Researcher: The surface this nanobody covers is a largely helical face of an acyl carrier protein from Streptomycetaceae, with hydrophobic side chains lying among acidic ones.

The target sequence is: MTEQQLTAYLVEFIADILDLPPGEVGTDVPLEYLGVDSATALVLVTCLSEYLRREVRPVEVFDHPSVQELAEHLAGPVSEGAGAA

The starting nanobody is: QVQLQESGGGLVQAGGSLRLSCAASGSTVIFHYMGWYRQAPGKLRELVAAINSTGTPGYADSVKGRFTISRDNAKNTVYLQMNSLKAEDTAVYYCNAIDLRYYGYRMYWGQGTQVTVSS

Modeller: Every structure and outcome here is computed, so better and worse refer to predictions, not measured affinities. Numbering runs sequentially along each chain, without an antibody scheme. Each round compares one mutation with the reference, the best design so far.

Researcher: Does G58S, in CDR2, affect binding?

Modeller: Not appreciably, in the prediction. The binder's Gly58 grazes target Ala39, and serine also brushes Leu42. A small polar group probably gains little from these hydrophobic neighbours, and the starting design remains the reference.

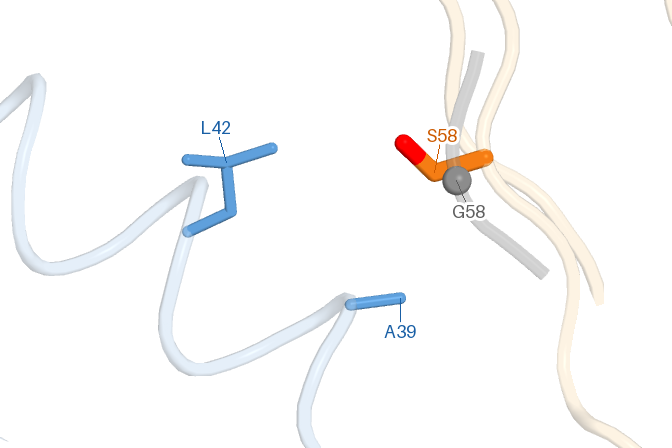
G58S beside target Ala39 and Leu42, with the old side chain gray, the new one orange and target residues blue. Throughout, dashed lines are the polar contacts of just the one model drawn; a bond that most other predictions lack is treated as absent in the text.

Researcher: How does Y105F, in CDR3, affect recognition?

Modeller: Predicted recognition improves. Tyrosine packs against target Tyr9 and Phe13 and hydrogen-bonds to Asp16 and the Glu12 backbone. Phenylalanine gives up those bonds and rests against Tyr9, Glu12 and Phe13, while the binder's Tyr103 leaves target Tyr51. Perhaps the hydroxyl's bonds do not repay the cost of taking it out of water. Y105F joins the reference.

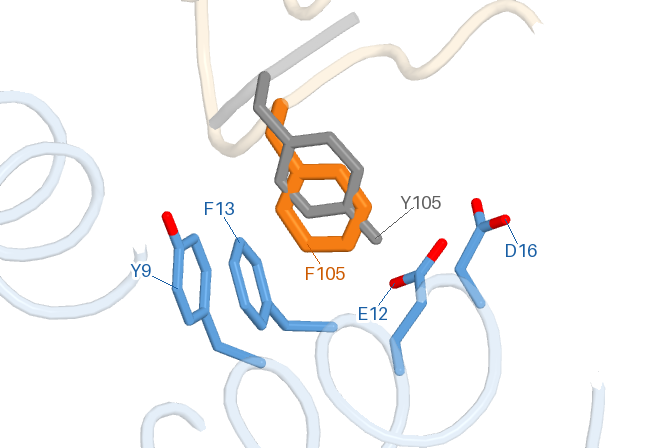
Y105F with target Tyr9, Glu12, Phe13 and Asp16.

Researcher: M107V, also in CDR3: good idea or bad?

Modeller: Modelled binding drops sharply. Methionine lies across target Phe13, Asp16 and Ile17, whereas the valine variant cannot be placed reliably. A short, branched side chain may lack the necessary reach.

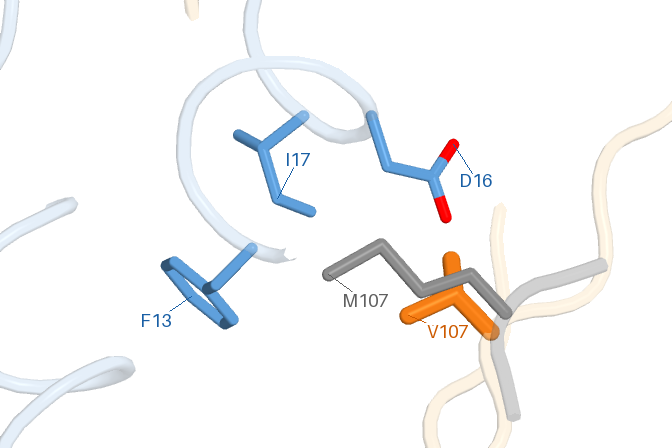
M107V with target Phe13, Asp16 and Ile17.

Researcher: How does F105M fare against the reference?

Modeller: It is predicted to fare worse. Methionine meets the same target residues, Tyr9, Glu12 and Phe13, so the contacts alone don't explain it. A rigid ring may suit the aromatic neighbours better than a flexible chain.

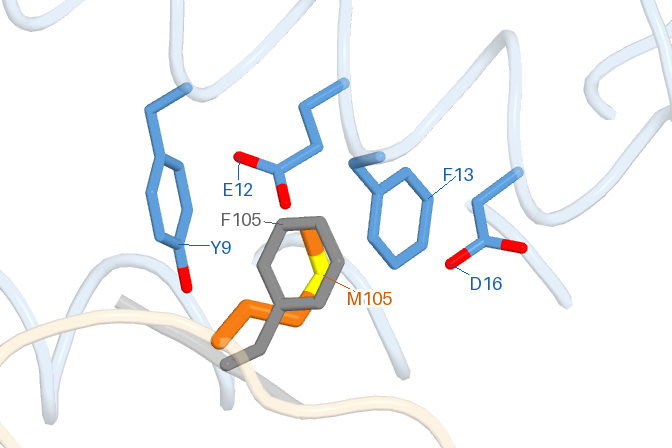
F105M with target Tyr9, Glu12, Phe13 and Asp16.

Researcher: What would F105I do to target engagement?

Modeller: Much weaker engagement is expected. Isoleucine keeps target Tyr9 and Phe13 but loses Glu12. Being hydrophobic is apparently not enough here without the ring's broad, flat face.

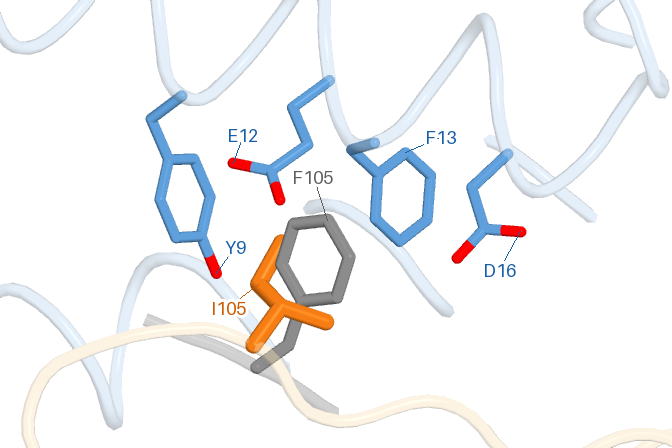
F105I with target Tyr9, Glu12, Phe13 and Asp16.

Researcher: Would I98V, in CDR3, make a stronger or weaker binder?

Modeller: A far weaker one, by prediction. Isoleucine sits against target Cys47, which valine, one carbon smaller, only skims. That suggests a snug fit with little room for slack.

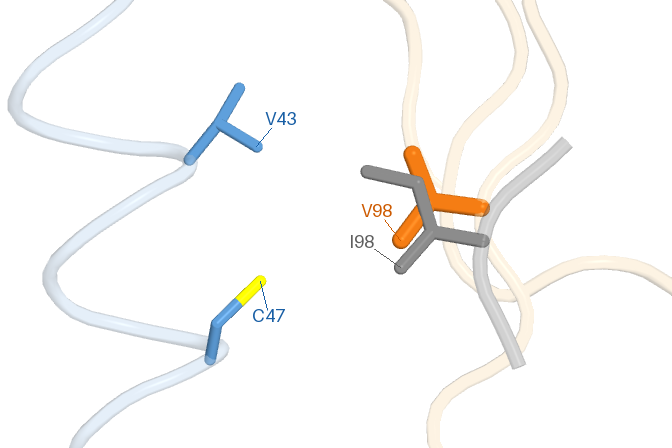
I98V with target Val43 and Cys47.

Researcher: Tell me whether Y33R, in CDR1, changes binding.

Modeller: It seems to: predicted binding weakens greatly. Tyrosine covers target Val43 and Thr46 and hydrogen-bonds to Thr46. Arginine yields no trustworthy arrangement, possibly because a flexible, charged chain is a poor substitute for a ring over valine.

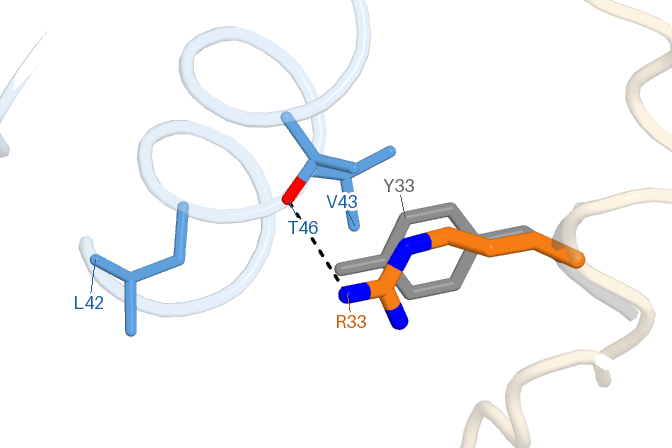
Y33R with target Leu42, Val43 and Thr46.

Researcher: Help me understand the effect of M107L on recognition.

Modeller: Recognition suffers in the model. Leucine retains methionine's contacts with target Asp16 and Ile17 but drops Phe13. As with valine, branching may prevent it from stretching across the whole patch.

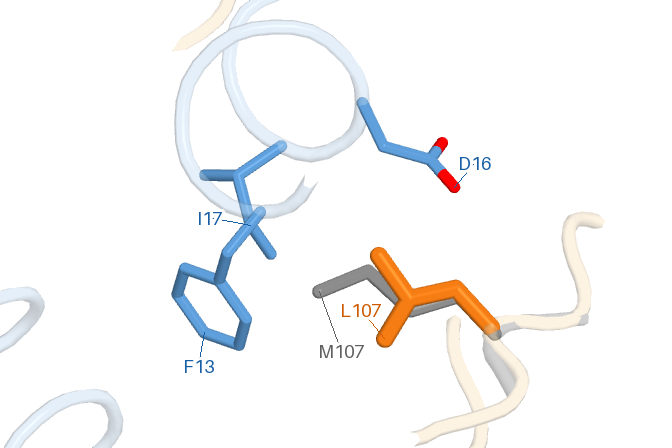
M107L with target Phe13, Asp16 and Ile17.

Researcher: Is Y103F, in CDR3, a good or bad idea?

Modeller: Neither, really; predicted binding holds steady. The binder's Tyr103 has no lasting contact in the reference, and phenylalanine only brushes target Tyr51. The hydroxyl seems dispensable, but the reference keeps it.

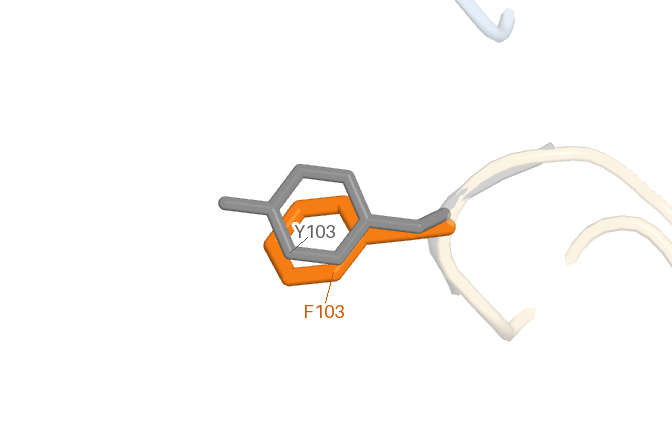
Y103F, with no target residue near enough to be drawn.

Researcher: How does I98Y compare with the reference?

Modeller: Far worse, as modelled. Isoleucine's packing against target Cys47 gives way to an uncertain placement of the binder. Tyrosine may be too bulky for a site where valine seems too small.

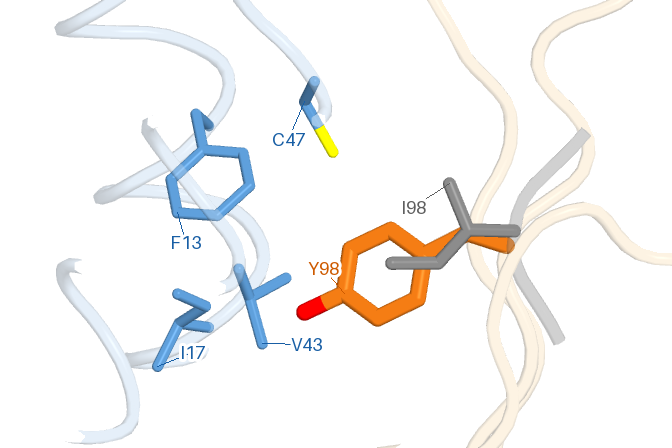
I98Y with target Phe13, Ile17, Val43 and Cys47.

Researcher: Predict the consequence of M107Y for engagement.

Modeller: Probably much weaker engagement. No dependable complex emerges, so there are no new contacts to interpret. The patch of target Phe13, Asp16 and Ile17 appears to prefer slender, flexible methionine to either a ring or a branched chain.

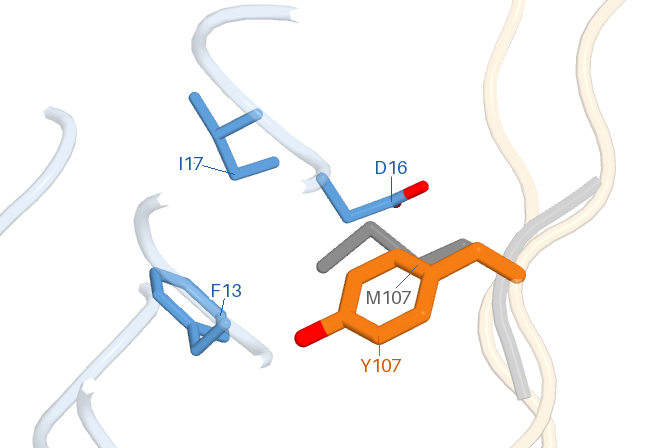
M107Y with target Phe13, Asp16 and Ile17.

Researcher: With G58V, would you call the binder stronger or weaker?

Modeller: Stronger, according to the prediction. Glycine makes no persistent contact in the current reference, while valine settles against target Leu42. Its methyl groups plausibly bury hydrophobic surface that serine only grazes. The reference now carries G58V as well as Y105F.

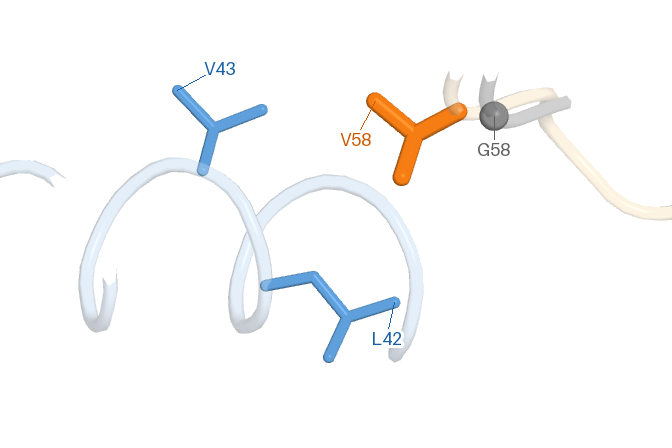
G58V with target Leu42 and Val43.

Researcher: Does Y102S, in CDR3, affect binding?

Modeller: It doesn't appear to in the model. The binder's Tyr102 has no stable partner, and serine makes only glancing contact with target Tyr51 and Arg53. The ring evidently adds little, and the reference is unchanged.

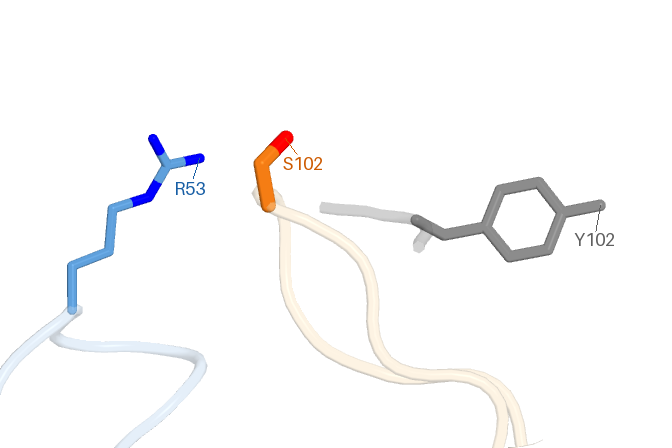
Y102S near target Arg53, with the old binder laid onto the new pose.

Researcher: What does A50P, in CDR2, do to recognition?

Modeller: Predicted recognition suffers badly. Alanine lightly touches target Val43 and proline presses more fully against it, so lost contact isn't the explanation. Proline may crowd the site or distort the binder's strand, since it restricts the backbone and cannot donate a backbone hydrogen bond.

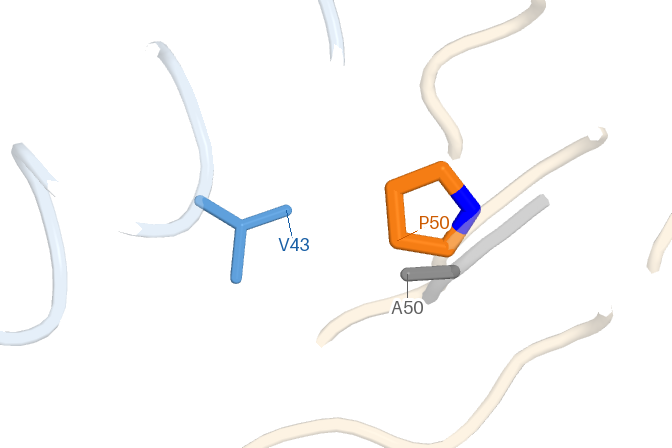
A50P with target Val43.

Researcher: T28S, in CDR1: good or bad for binding?

Modeller: Neither; computed binding stays about level. Both threonine and serine lack consistent contact with the target, so removing a methyl group presumably costs nothing at the interface. The reference keeps threonine.

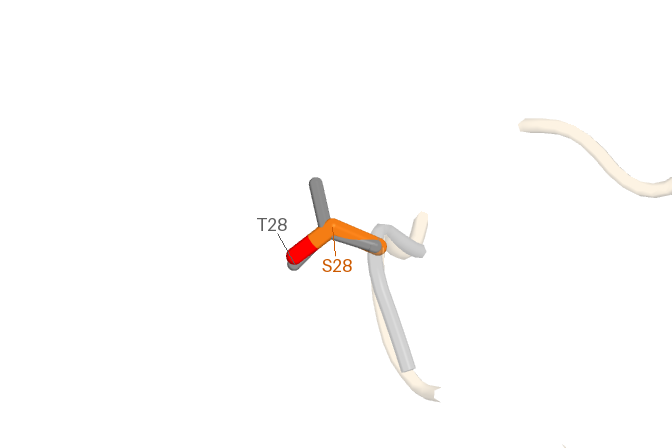
T28S, with no target residue within drawing distance.

Researcher: How does the F105V variant fare?

Modeller: Worse than the reference, in the prediction. Like isoleucine, valine holds target Tyr9 and Phe13 but misses Glu12, again suggesting that the ring matters. The contacts don't reveal why its setback is milder than isoleucine's.

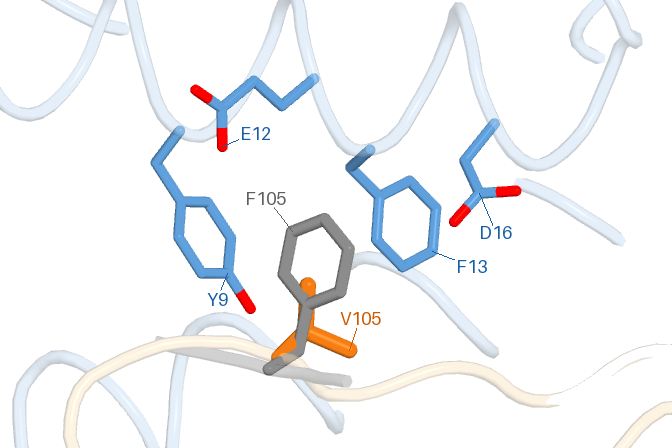
F105V with target Tyr9, Glu12, Phe13 and Asp16.

Researcher: What would Y33R do to engagement now that the reference includes G58V?

Modeller: Much weaker engagement is predicted again. This time arginine packs against target Thr46 and hydrogen-bonds to it, but tyrosine's contact with Val43 is gone. The binder's Glu46 also comes close to target Asp37, pairing negative charges. Either may contribute, and keeping the hydrogen bond is not sufficient.

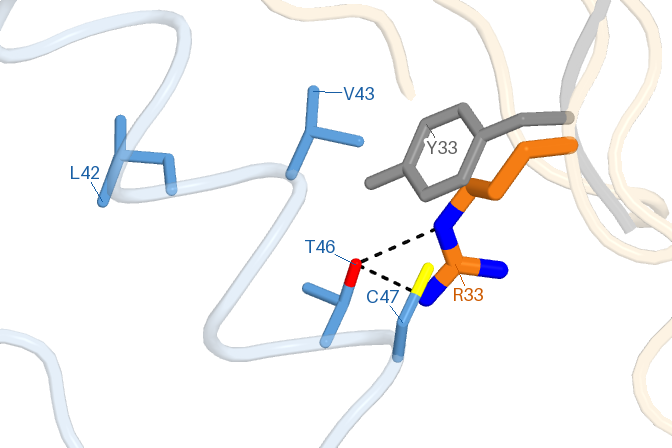
Y33R with target Leu42, Val43, Thr46 and Cys47.

Researcher: Would Y33S give a stronger or weaker binder?

Modeller: Far weaker, as computed. Serine loses both the packing and the hydrogen bond with target Thr46 and scarcely reaches Val43. A new contact between the binder's Ile98 and target Phe13 does not compensate. Together with arginine, this suggests the site needs a ring to cover Val43 while presenting a polar group to Thr46.

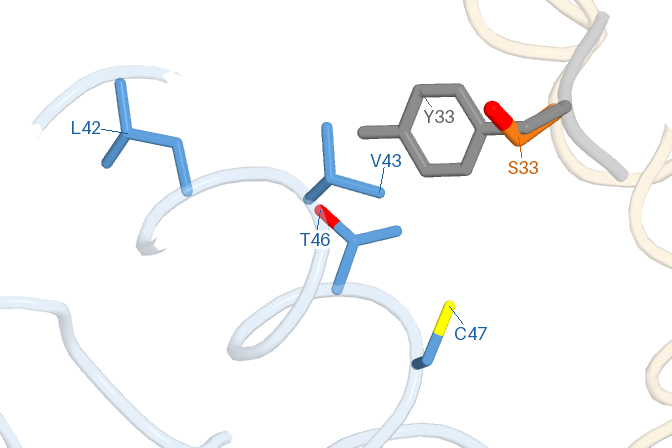
Y33S with target Leu42, Val43, Thr46 and Cys47.

Researcher: Tell me whether A50L affects binding.

Modeller: It seems to: modelled binding falls steeply. Leucine packs against target Val43 more than alanine does, and the binder's Tyr37 gains a hydrogen bond to target Thr40. However, the binder's Ile98 comes away from target Cys47. As with proline, extra bulk here may disturb the surrounding fit.

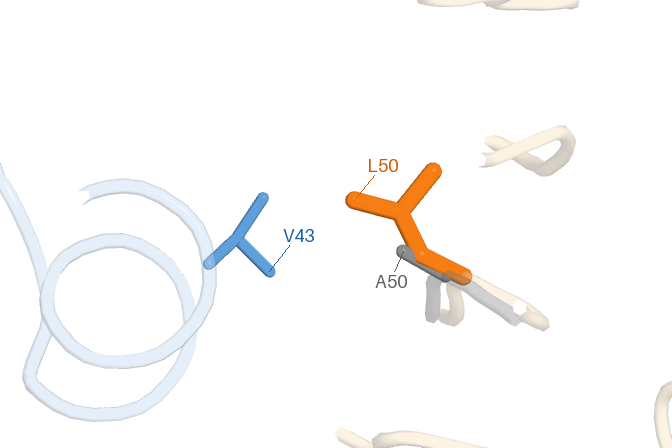
A50L with target Val43.

Researcher: Which design is best overall?

Modeller: The one carrying Y105F and G58V. It is predicted to be far better than the start, and its interface is modelled with confidence.

Its sequence is: QVQLQESGGGLVQAGGSLRLSCAASGSTVIFHYMGWYRQAPGKLRELVAAINSTGTPVYADSVKGRFTISRDNAKNTVYLQMNSLKAEDTAVYYCNAIDLRYYGFRMYWGQGTQVTVSS

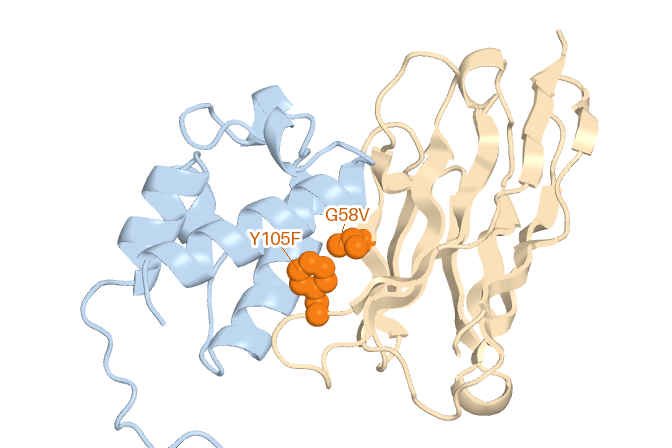
The final complex, with the target pale blue, the binder pale orange and the side chains that differ from the start as orange spheres.

Researcher: What does this target want from a binder?

Modeller: The predictions favor hydrophobic side chains of closely matched shape. In CDR3, that means phenylalanine at 105 against target Tyr9, Glu12 and Phe13, methionine at 107 across Phe13, Asp16 and Ile17, and isoleucine at 98 against Cys47. Elsewhere they favor tyrosine at 33 for target Val43 and Thr46, valine at 58 for Leu42, and a small alanine at 50.

Other contacts appear in the model but go untested. The binder's Arg45 hydrogen-bonds to the backbone of target Asp16 and Ile17, and its Trp109 to Asp16. Its Tyr37, Leu44 and Leu47 meet target Ile17, Leu20 and Ala39 respectively, and its Leu100 lies against Cys47 and Glu50.

Binder positions 28, 102 and 103 tolerate the mutations tried. The predictions argue against losing the rings at 33 and 105, branched or aromatic replacements at 107, resizing 98 and enlarging 50. An added contact or hydrogen bond is no guarantee of a better predicted fit.